# Shaping a nanobody against an archaeal DUF47 protein

Our target is a DUF47 family protein from Archaea, possibly just one domain of it. The site of interest is largely helical and mixes charged, polar and hydrophobic side chains.

Target sequence: MEDKYVDWEDIVKRLSSSIEGYVGYDKPDERAISDRALRSFSIARLEEARKLLDEVGRILTDQGFLDTGRRMFDLRDRVKDLINTLGSEEHLKNKFFKKRKISEEVVSEVVYLDNKIVKDVNELTFTIDKLYAEIEGGAVRGLGVYIFNISKIIERIKENIGKRSERIVLR

Starting nanobody: QVQLVESGGALVQPGGSLRLSCAASGFTLNNVQNRWYRQAPGKEREWVAGMLPGDPVTSYEDSVKGRFTISRDDARNTVYLQMNSLKPEDTAVYYCNVLDGKLYWGQGTQVTVSS

Predicted structure:
């Protein structure tokens, strides 16, 4: 037997407490508002991460760790790519935002992916913040583990943004 | 001008509690990530807790989970670190920090946990 699904309405309640304007996708009038709120929230978190990665890369470069500094700038650029993807509004032309009724399965899938994206952008930010605190404190240890973990979170966000976009495209 | 002022550090016995405060001026704490970290004598600086902008999403270093709580009073533009069940290993200078275009640090407040 498959595990029980978490009710998407409960997920919407939790996301609404953290994301101003997010109310879910049940009603057509609310879908574009919730989509923009989700994207705007995620962009704000990713901008914090991008700026901090830039600073981490500069500190490492100034300390003579040129290869590691460059790897931080590569991560920063991948975060910038996510921000650019989320900034596009071309998807708002899809029938998902205008149809009177959307199946509960599609609504549930989009809400589920929103929840995963929010969790991941928060985790990314905290992970980079921990890395930054250690480097500011004068120690450079475990950087390979941080680079690996940050890269995996970025890829997971990218994948879930893509899956979300696929679900929003109605046939 | 941006200022961060920590207070509340003291000498306390093991098992005791303290609340640290970080009062901010020149920017709004709700709009930026707030952090606490600490540095013990002879040790590297470590991240203790973070709070993301908006409604609180918080995270803690494993060694302080369940004992420490970060919170924010938006009306007073102040972030707090409530520290319970204090241990000698918590002895450190505690700093608050924010990133708002660049990094801003407080001066730090000394916490000493000793019998």
């Amino acid at each position: 037997m498959e595990d029980k699904y978490v009710d998407w309405e409960d997920i919407v309640k939790r996301l609404s407490s953290s994301i101003e304007g997010y109310v879910g996708y049940d009603k057509p009038d609310e879908r574009a508002i919730s989509d923009r709120a989700l994207r705007s929230f995620s962009i704000a978190r990713l901008e914090e991460a991008r700026k901090l990665l830039d600073e981490v890369g500069r500190i490492l470069t100034d300390q003579g760790f040129l290869d590691t500094g460059r790897r931080m700038f590569d991560l920063r650029d991948r975060v910038k790519d996510l921000i650019n993807t989320l900034g596009s509004e071309e998807h708002l032309k899809n029938k998902f935002f205008k149809k009177r009724k959307i199946s509960e399965e599609v609504v549930s899938e989009v809400v589920y992916l929103d929840n995963k994206i929010v969790k991941d952008v928060n985790e990314l930010t905290f992970t980079i913040d921990k890395l930054y605190a250690e480097i500011e404190g004068g120690a450079v240890r475990g950087l390979g583990v941080y680079i690996f973990n940050i890269s995996k979170i970025i890829e997971r966000i990218k994948e879930n943004i893509g899956k979300r976009s696929e679900r929003i495209v109605l046939r | 001008q941006v200022q961060l002022v920590e207070s509340g550090g003291a000498l306390v016995q093991p098992g005791g509690s303290l609340r640290l405060s970080c009062a901010a001026s020149g920017f709004t704490l709700n709009n930026v990530q707030n952090r606490w970290y600490r540095q013990a004598p002879g040790k590297e600086r470590e991240w203790v807790a973070g709070m993301l902008p908006g409604d609180p999403v918080t995270s803690y270093e494993d060694s302080v989970k369940g004992r420490f709580t970060i919170s924010r009073d938006d009306a007073r533009n102040t972030v707090y670190l409530q520290m319970n069940s204090l241990k000698p290993e918590d002895t450190a200078v505690y700093y608050c920090n924010v990133l708002d275009g660049k990094l801003y640090w407080g001066q730090g407040t000394q916490v000493t946990v000793s019998s």

Every structure and binding verdict here is computed from a model, and none is measured. Numbering runs sequentially along each chain, without an antibody scheme, and mutations are always in the binder.

## 1. p.Leu52Glu

The starting nanobody has no reliable pose, so we cannot say what its CDR2 residue Leu52 touches. Would p.Leu52Glu be a step backward?

Prediction: Yes, modelled binding worsens. The mutant cannot be placed reliably either, so contacts offer no explanation.

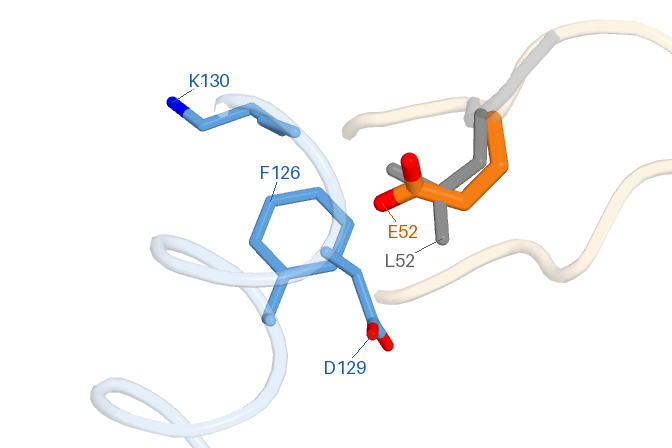
The p.Leu52Glu mutation, with the old binder laid onto the new pose, shows the old side chain in gray, the new in orange and target Phe126, Asp129 and Lys130 in blue. Dashes in these pictures mark polar contacts in a single prediction; the text counts only contacts that most of the models share.

## 2. p.Gln33Leu, p.Leu52Gln, p.Asp55Asn and p.Ser59Gly

Which direction does predicted binding move with p.Gln33Leu in CDR1 plus p.Leu52Gln, p.Asp55Asn and p.Ser59Gly in CDR2?

Prediction: Downward. The pose remains uncertain, and we cannot blame any one of the four.

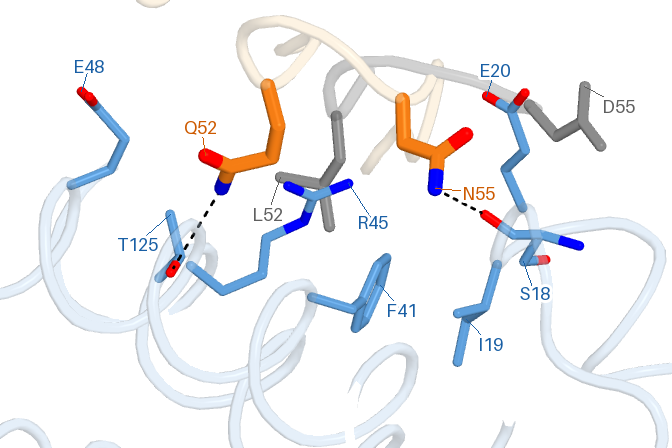
Mutations p.Leu52Gln and p.Asp55Asn appear with target Phe41, Arg45 and Glu48.

## 3. p.Ser59Trp

Can you tell me whether p.Ser59Trp, a bulky ring in place of a small polar group, tends to improve or spoil modelled binding?

Prediction: It tends to spoil it. Without a trustworthy pose, the cause stays open.

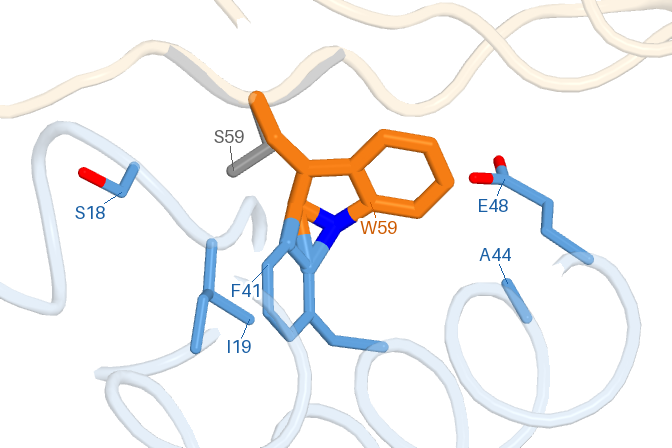
Here p.Ser59Trp appears with target Phe41, Ala44 and Glu48, the old binder laid onto the new pose.

## 4. p.Pro53Arg

Would p.Pro53Arg, trading a rigid CDR2 residue for a flexible, positive one, set this binder back?

Prediction: No, it is more like standing still. No dependable pose emerges, and we keep the starting design.

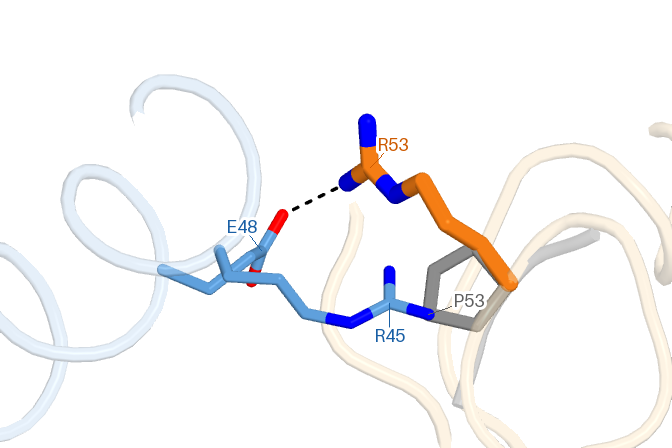
The p.Pro53Arg mutation is drawn with target Arg45 and Glu48.

## 5. p.Gln33Trp, p.Asp55Leu, p.Leu99Val and p.Leu103Phe

Now all three CDRs change. Which way does predicted binding go with p.Gln33Trp, p.Asp55Leu, p.Leu99Val and p.Leu103Phe?

Prediction: Downward. These hydrophobic replacements leave the placement unresolved and their separate effects unknown.

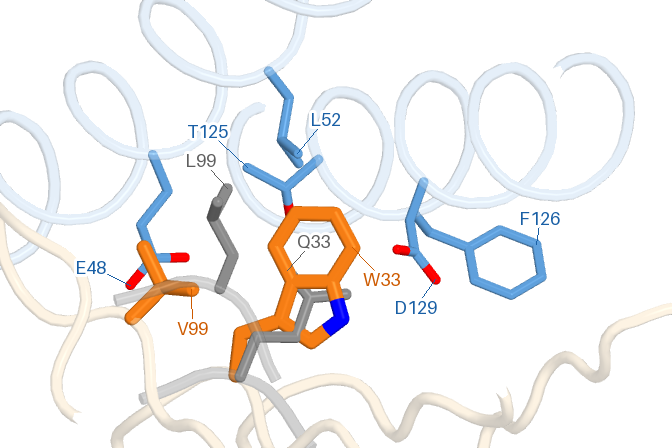
Mutations p.Gln33Trp and p.Leu99Val appear with target Leu52, Phe126 and Asp129.

## 6. p.Gly54Arg, p.Pro56Gly, p.Leu99Trp and p.Leu103Asn

Take the starting design again, with p.Gly54Arg and p.Pro56Gly in CDR2 and p.Leu99Trp and p.Leu103Asn in CDR3. Do you expect these to improve or spoil binding?

Prediction: They greatly improve modelled binding, and this becomes the best design so far.

We now have a credible pose. Binder Trp99 lies against target Lys51, Leu52 and Tyr132, while binder Asn103 touches and hydrogen-bonds to that tyrosine. Binder Arg54 forms a salt bridge with target Glu48, though it sits near the like charge of target Arg45. Binder Gly56 makes no lasting contact. The broad tryptophan ring and the polar pairings plausibly anchor the loops, but no single mutation can take the credit.

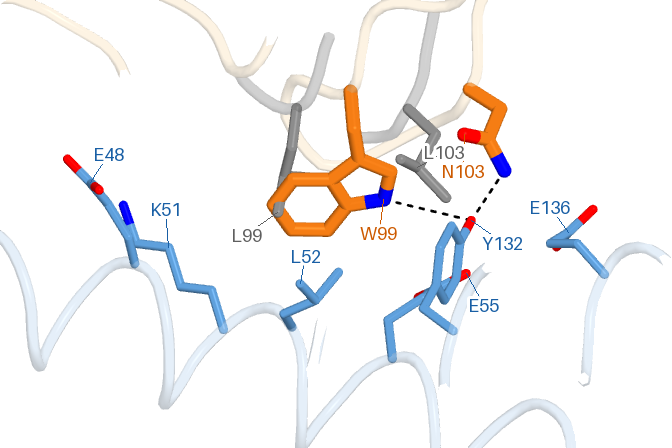
Mutations p.Leu99Trp and p.Leu103Asn appear with target Lys51, Leu52, Tyr132 and Glu136.

## 7. p.Leu52Glu

In this design, binder Leu52 nestles among target Arg45, Asn122, Thr125 and Phe126. Would p.Leu52Glu be a step backward here?

Prediction: Yes, computed binding worsens sharply. The pose becomes unreliable. Burying a carboxylate beside a phenyl ring probably costs more than the nearby arginine can repay.

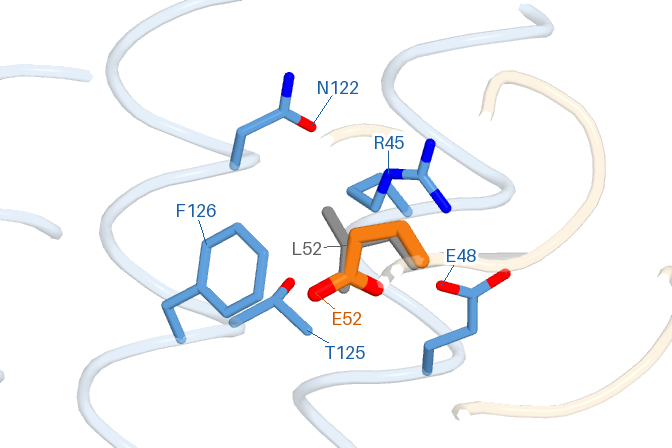
The p.Leu52Glu mutant is laid onto the earlier pose, with target Arg45, Asn122, Thr125 and Phe126.

## 8. p.Leu52Tyr

Which direction does predicted binding move with p.Leu52Tyr, which offers those same neighbours an aromatic ring?

Prediction: Steeply downward. Again the model cannot settle the nanobody. Tyrosine may be too large, or too polar at its tip, for a space that suits leucine.

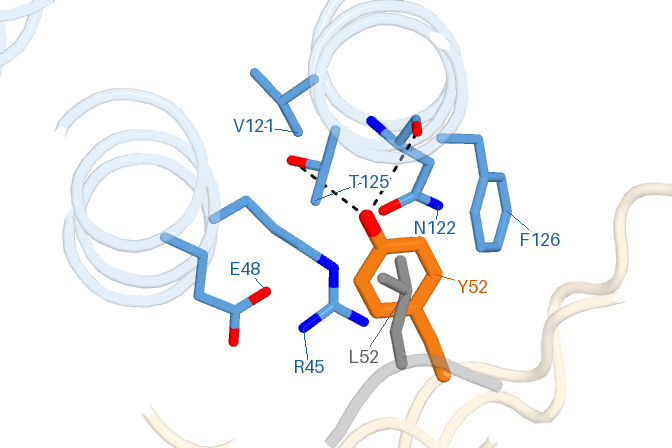
The p.Leu52Tyr mutation is drawn with target Arg45, Asn122, Thr125 and Phe126.

## 9. p.Val57Ala

Binder Val57, in CDR2, only grazes target Asn122 and Phe126. Would you say p.Val57Ala helps or harms modelled binding?

Prediction: It helps greatly, and we carry it forward.

Binder Ala57 rests against target Asn122, and binder Ser59 gains a hydrogen bond to target Lys130. The smaller side chain may let the loop sit closer to the helix.

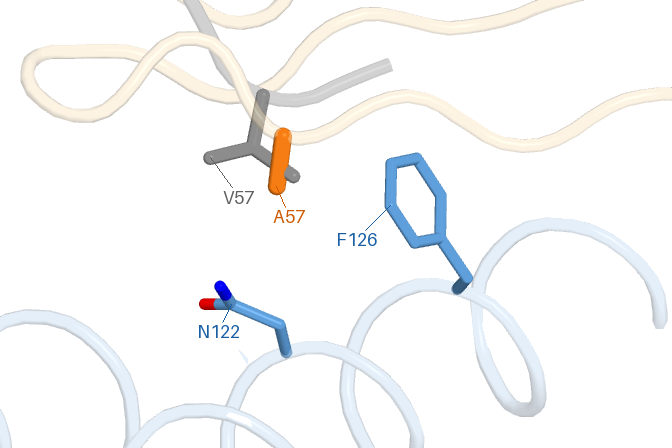
The p.Val57Ala mutation appears with target Asn122 and Phe126.

## 10. p.Leu52Tyr

With that alanine in place, binder Leu52 still contacts target Arg45, Asn122, Thr125 and Phe126. Would p.Leu52Tyr be a setback now?

Prediction: Yes, predicted binding is far worse. No reliable pose survives, which suggests that trimming position 57 does not make room for tyrosine.

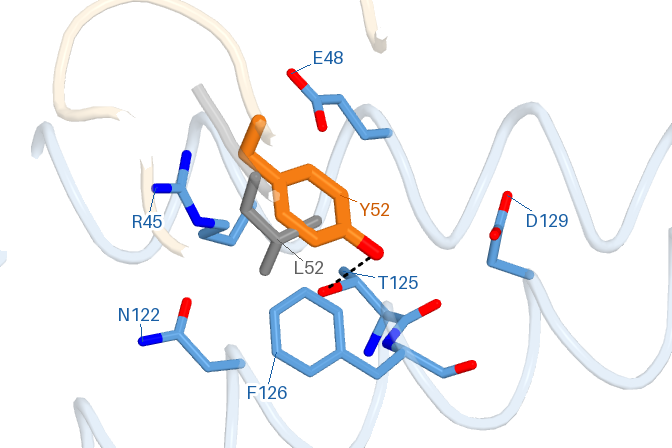
Here p.Leu52Tyr is shown with target Arg45, Thr125, Phe126 and Asp129.

## 11. p.Arg54Pro

In the model of the best design so far, binder Arg54 merely brushes target Phe41 and Ala44. Where does predicted binding go with p.Arg54Pro?

Prediction: Far downward. Proline just reaches target Arg45, and other contacts fall away. Target Asn122 loses its packing with binder Leu52 and its hydrogen bond with binder Asp55, while target Lys130 loses its bond with binder Ser59. Proline's constrained backbone may distort CDR2, and losing the arginine may matter too.

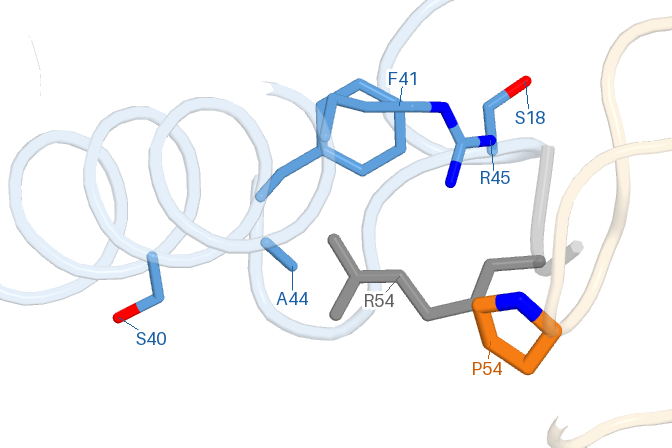
The p.Arg54Pro mutation is drawn with target Phe41, Ala44 and Arg45.

## 12. p.Gln33Asp

Binder Gln33 hydrogen-bonds to target Asp129. Can you tell me whether p.Gln33Asp improves or spoils computed binding?

Prediction: It spoils it badly. The pose is no longer dependable, and repulsion between the two aspartates is a likely cause.

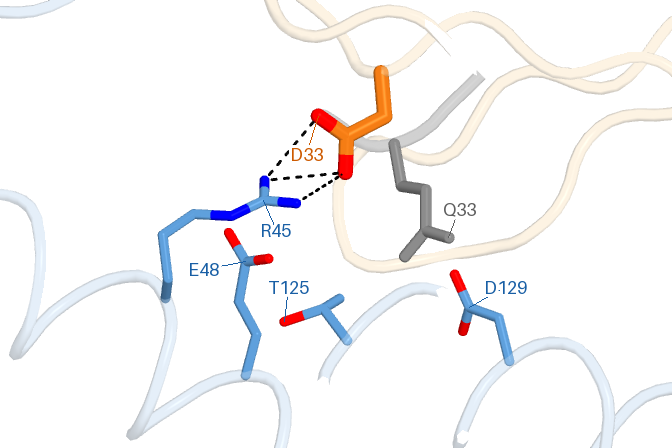
The p.Gln33Asp mutation appears with target Thr125 and Asp129.

## 13. p.Ser59Gly

Binder Ser59 sits against target Phe126 and hydrogen-bonds to target Lys130. Would p.Ser59Gly be a step backward?

Prediction: Yes, modelled binding falls a long way. Glycine lacks the hydrogen bond and hardly reaches target Phe126. Binder Trp47 gains contact with that ring, apparently without making up the loss.

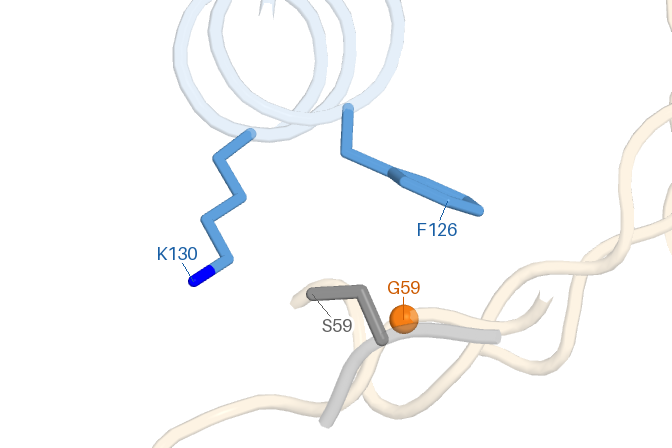
The p.Ser59Gly mutation is shown with target Phe126 and Lys130.

## 14. p.Ser59Phe

Which way does predicted binding move with p.Ser59Phe, which puts a ring where serine meets target Phe126 and Lys130?

Prediction: Sharply downward. The placement becomes uncertain. Since smaller and larger replacements both fare poorly, this position seems to need serine's compact size and hydroxyl.

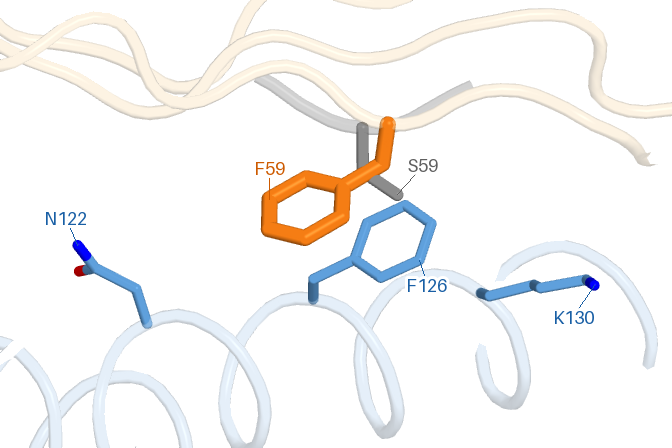
The p.Ser59Phe mutation appears with target Asn122, Phe126 and Lys130.

## 15. p.Arg54Ser

Return to binder Arg54 and its light touch on target Phe41 and Ala44. Do you expect p.Arg54Ser to improve or spoil binding?

Prediction: It greatly weakens modelled binding. Serine holds no steady contact, and binder Ala57 loses its packing against target Asn122. Proline's rigidity therefore cannot be the whole story at this position. Arginine's reach or charge may help position the loop, though its faint contacts here do not explain so large an effect.

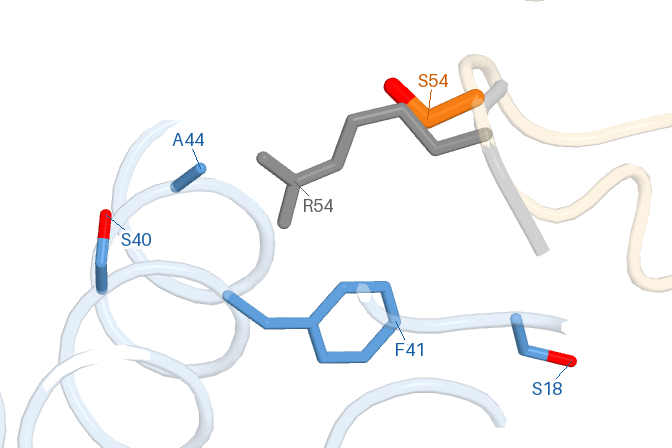
The p.Arg54Ser mutation is drawn with target Ser18, Ser40, Phe41 and Ala44.

## 16. p.Gln33Leu

Binder Gln33 has a hydrogen bond to target Asp129 that a leucine side chain cannot make. Would p.Gln33Leu be a step backward?

Prediction: No, it is a step forward in predicted binding, and we keep it.

Binder Leu33 lies against target Asp129, and binder Trp47 gains packing with target Phe126. A better fit may outweigh the lost bond, especially as binder Arg35 and Trp47 give the aspartate polar partners. This mutation is also part of the poorer second mutant, so a group's result need not hold for each member in another setting.

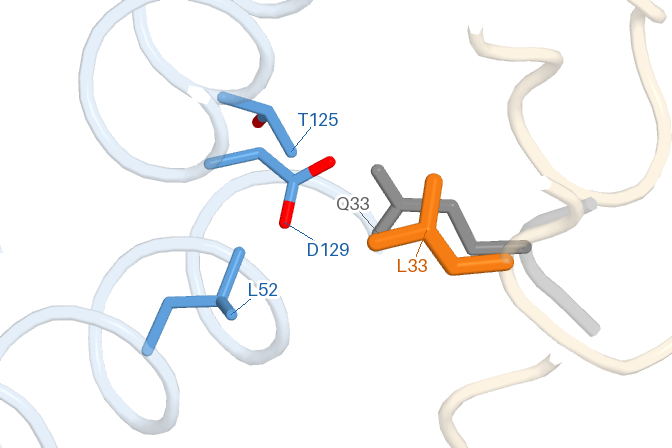
The p.Gln33Leu mutation appears with target Leu52, Thr125 and Asp129.

## What does this target want from a binder?

The best design overall carries p.Gln33Leu, p.Gly54Arg, p.Pro56Gly, p.Val57Ala, p.Leu99Trp and p.Leu103Asn. It is predicted to bind far better than the start, with a confidently modelled interface.

Final nanobody: QVQLVESGGALVQPGGSLRLSCAASGFTLNNVLNRWYRQAPGKEREWVAGMLPRDGATSYEDSVKGRFTISRDDARNTVYLQMNSLKPEDTAVYYCNVWDGKNYWGQGTQVTVSS

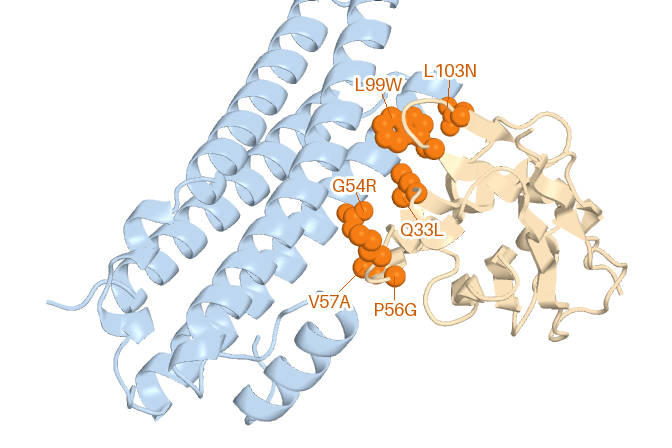
The final complex shows the target in pale blue, the binder in pale orange and the side chains that differ from the start as orange spheres.

The predictions favor a closely fitted CDR2. Binder Leu52 fills the space among target Arg45, Asn122, Thr125 and Phe126, while the binder's small Ala57 and hydrogen-bonding Ser59 meet target Asn122 and Lys130, respectively. Arginine is favored at binder position 54 and pairs with target Glu48 in the final model. Binder Asp55 bonds to target Arg45 and Asn122, although no mutant tests it alone.

Around target Asp129, the models favor leucine at binder position 33, with binder Arg35 supplying a salt bridge. In CDR3, they favor the broad Trp99 and polar Asn103 against target Tyr132, with the asparagine also bonding to target Glu136, though these two arrive as part of a group. The framework adds contacts that no mutation probes: binder Tyr37 and Trp47 cover target Ala133, and binder Glu44 pairs with target Arg141.

In the binder, the predictions argue against glutamate or tyrosine at 52, aspartate at 33, proline or serine at 54, and glycine or a large ring at 59.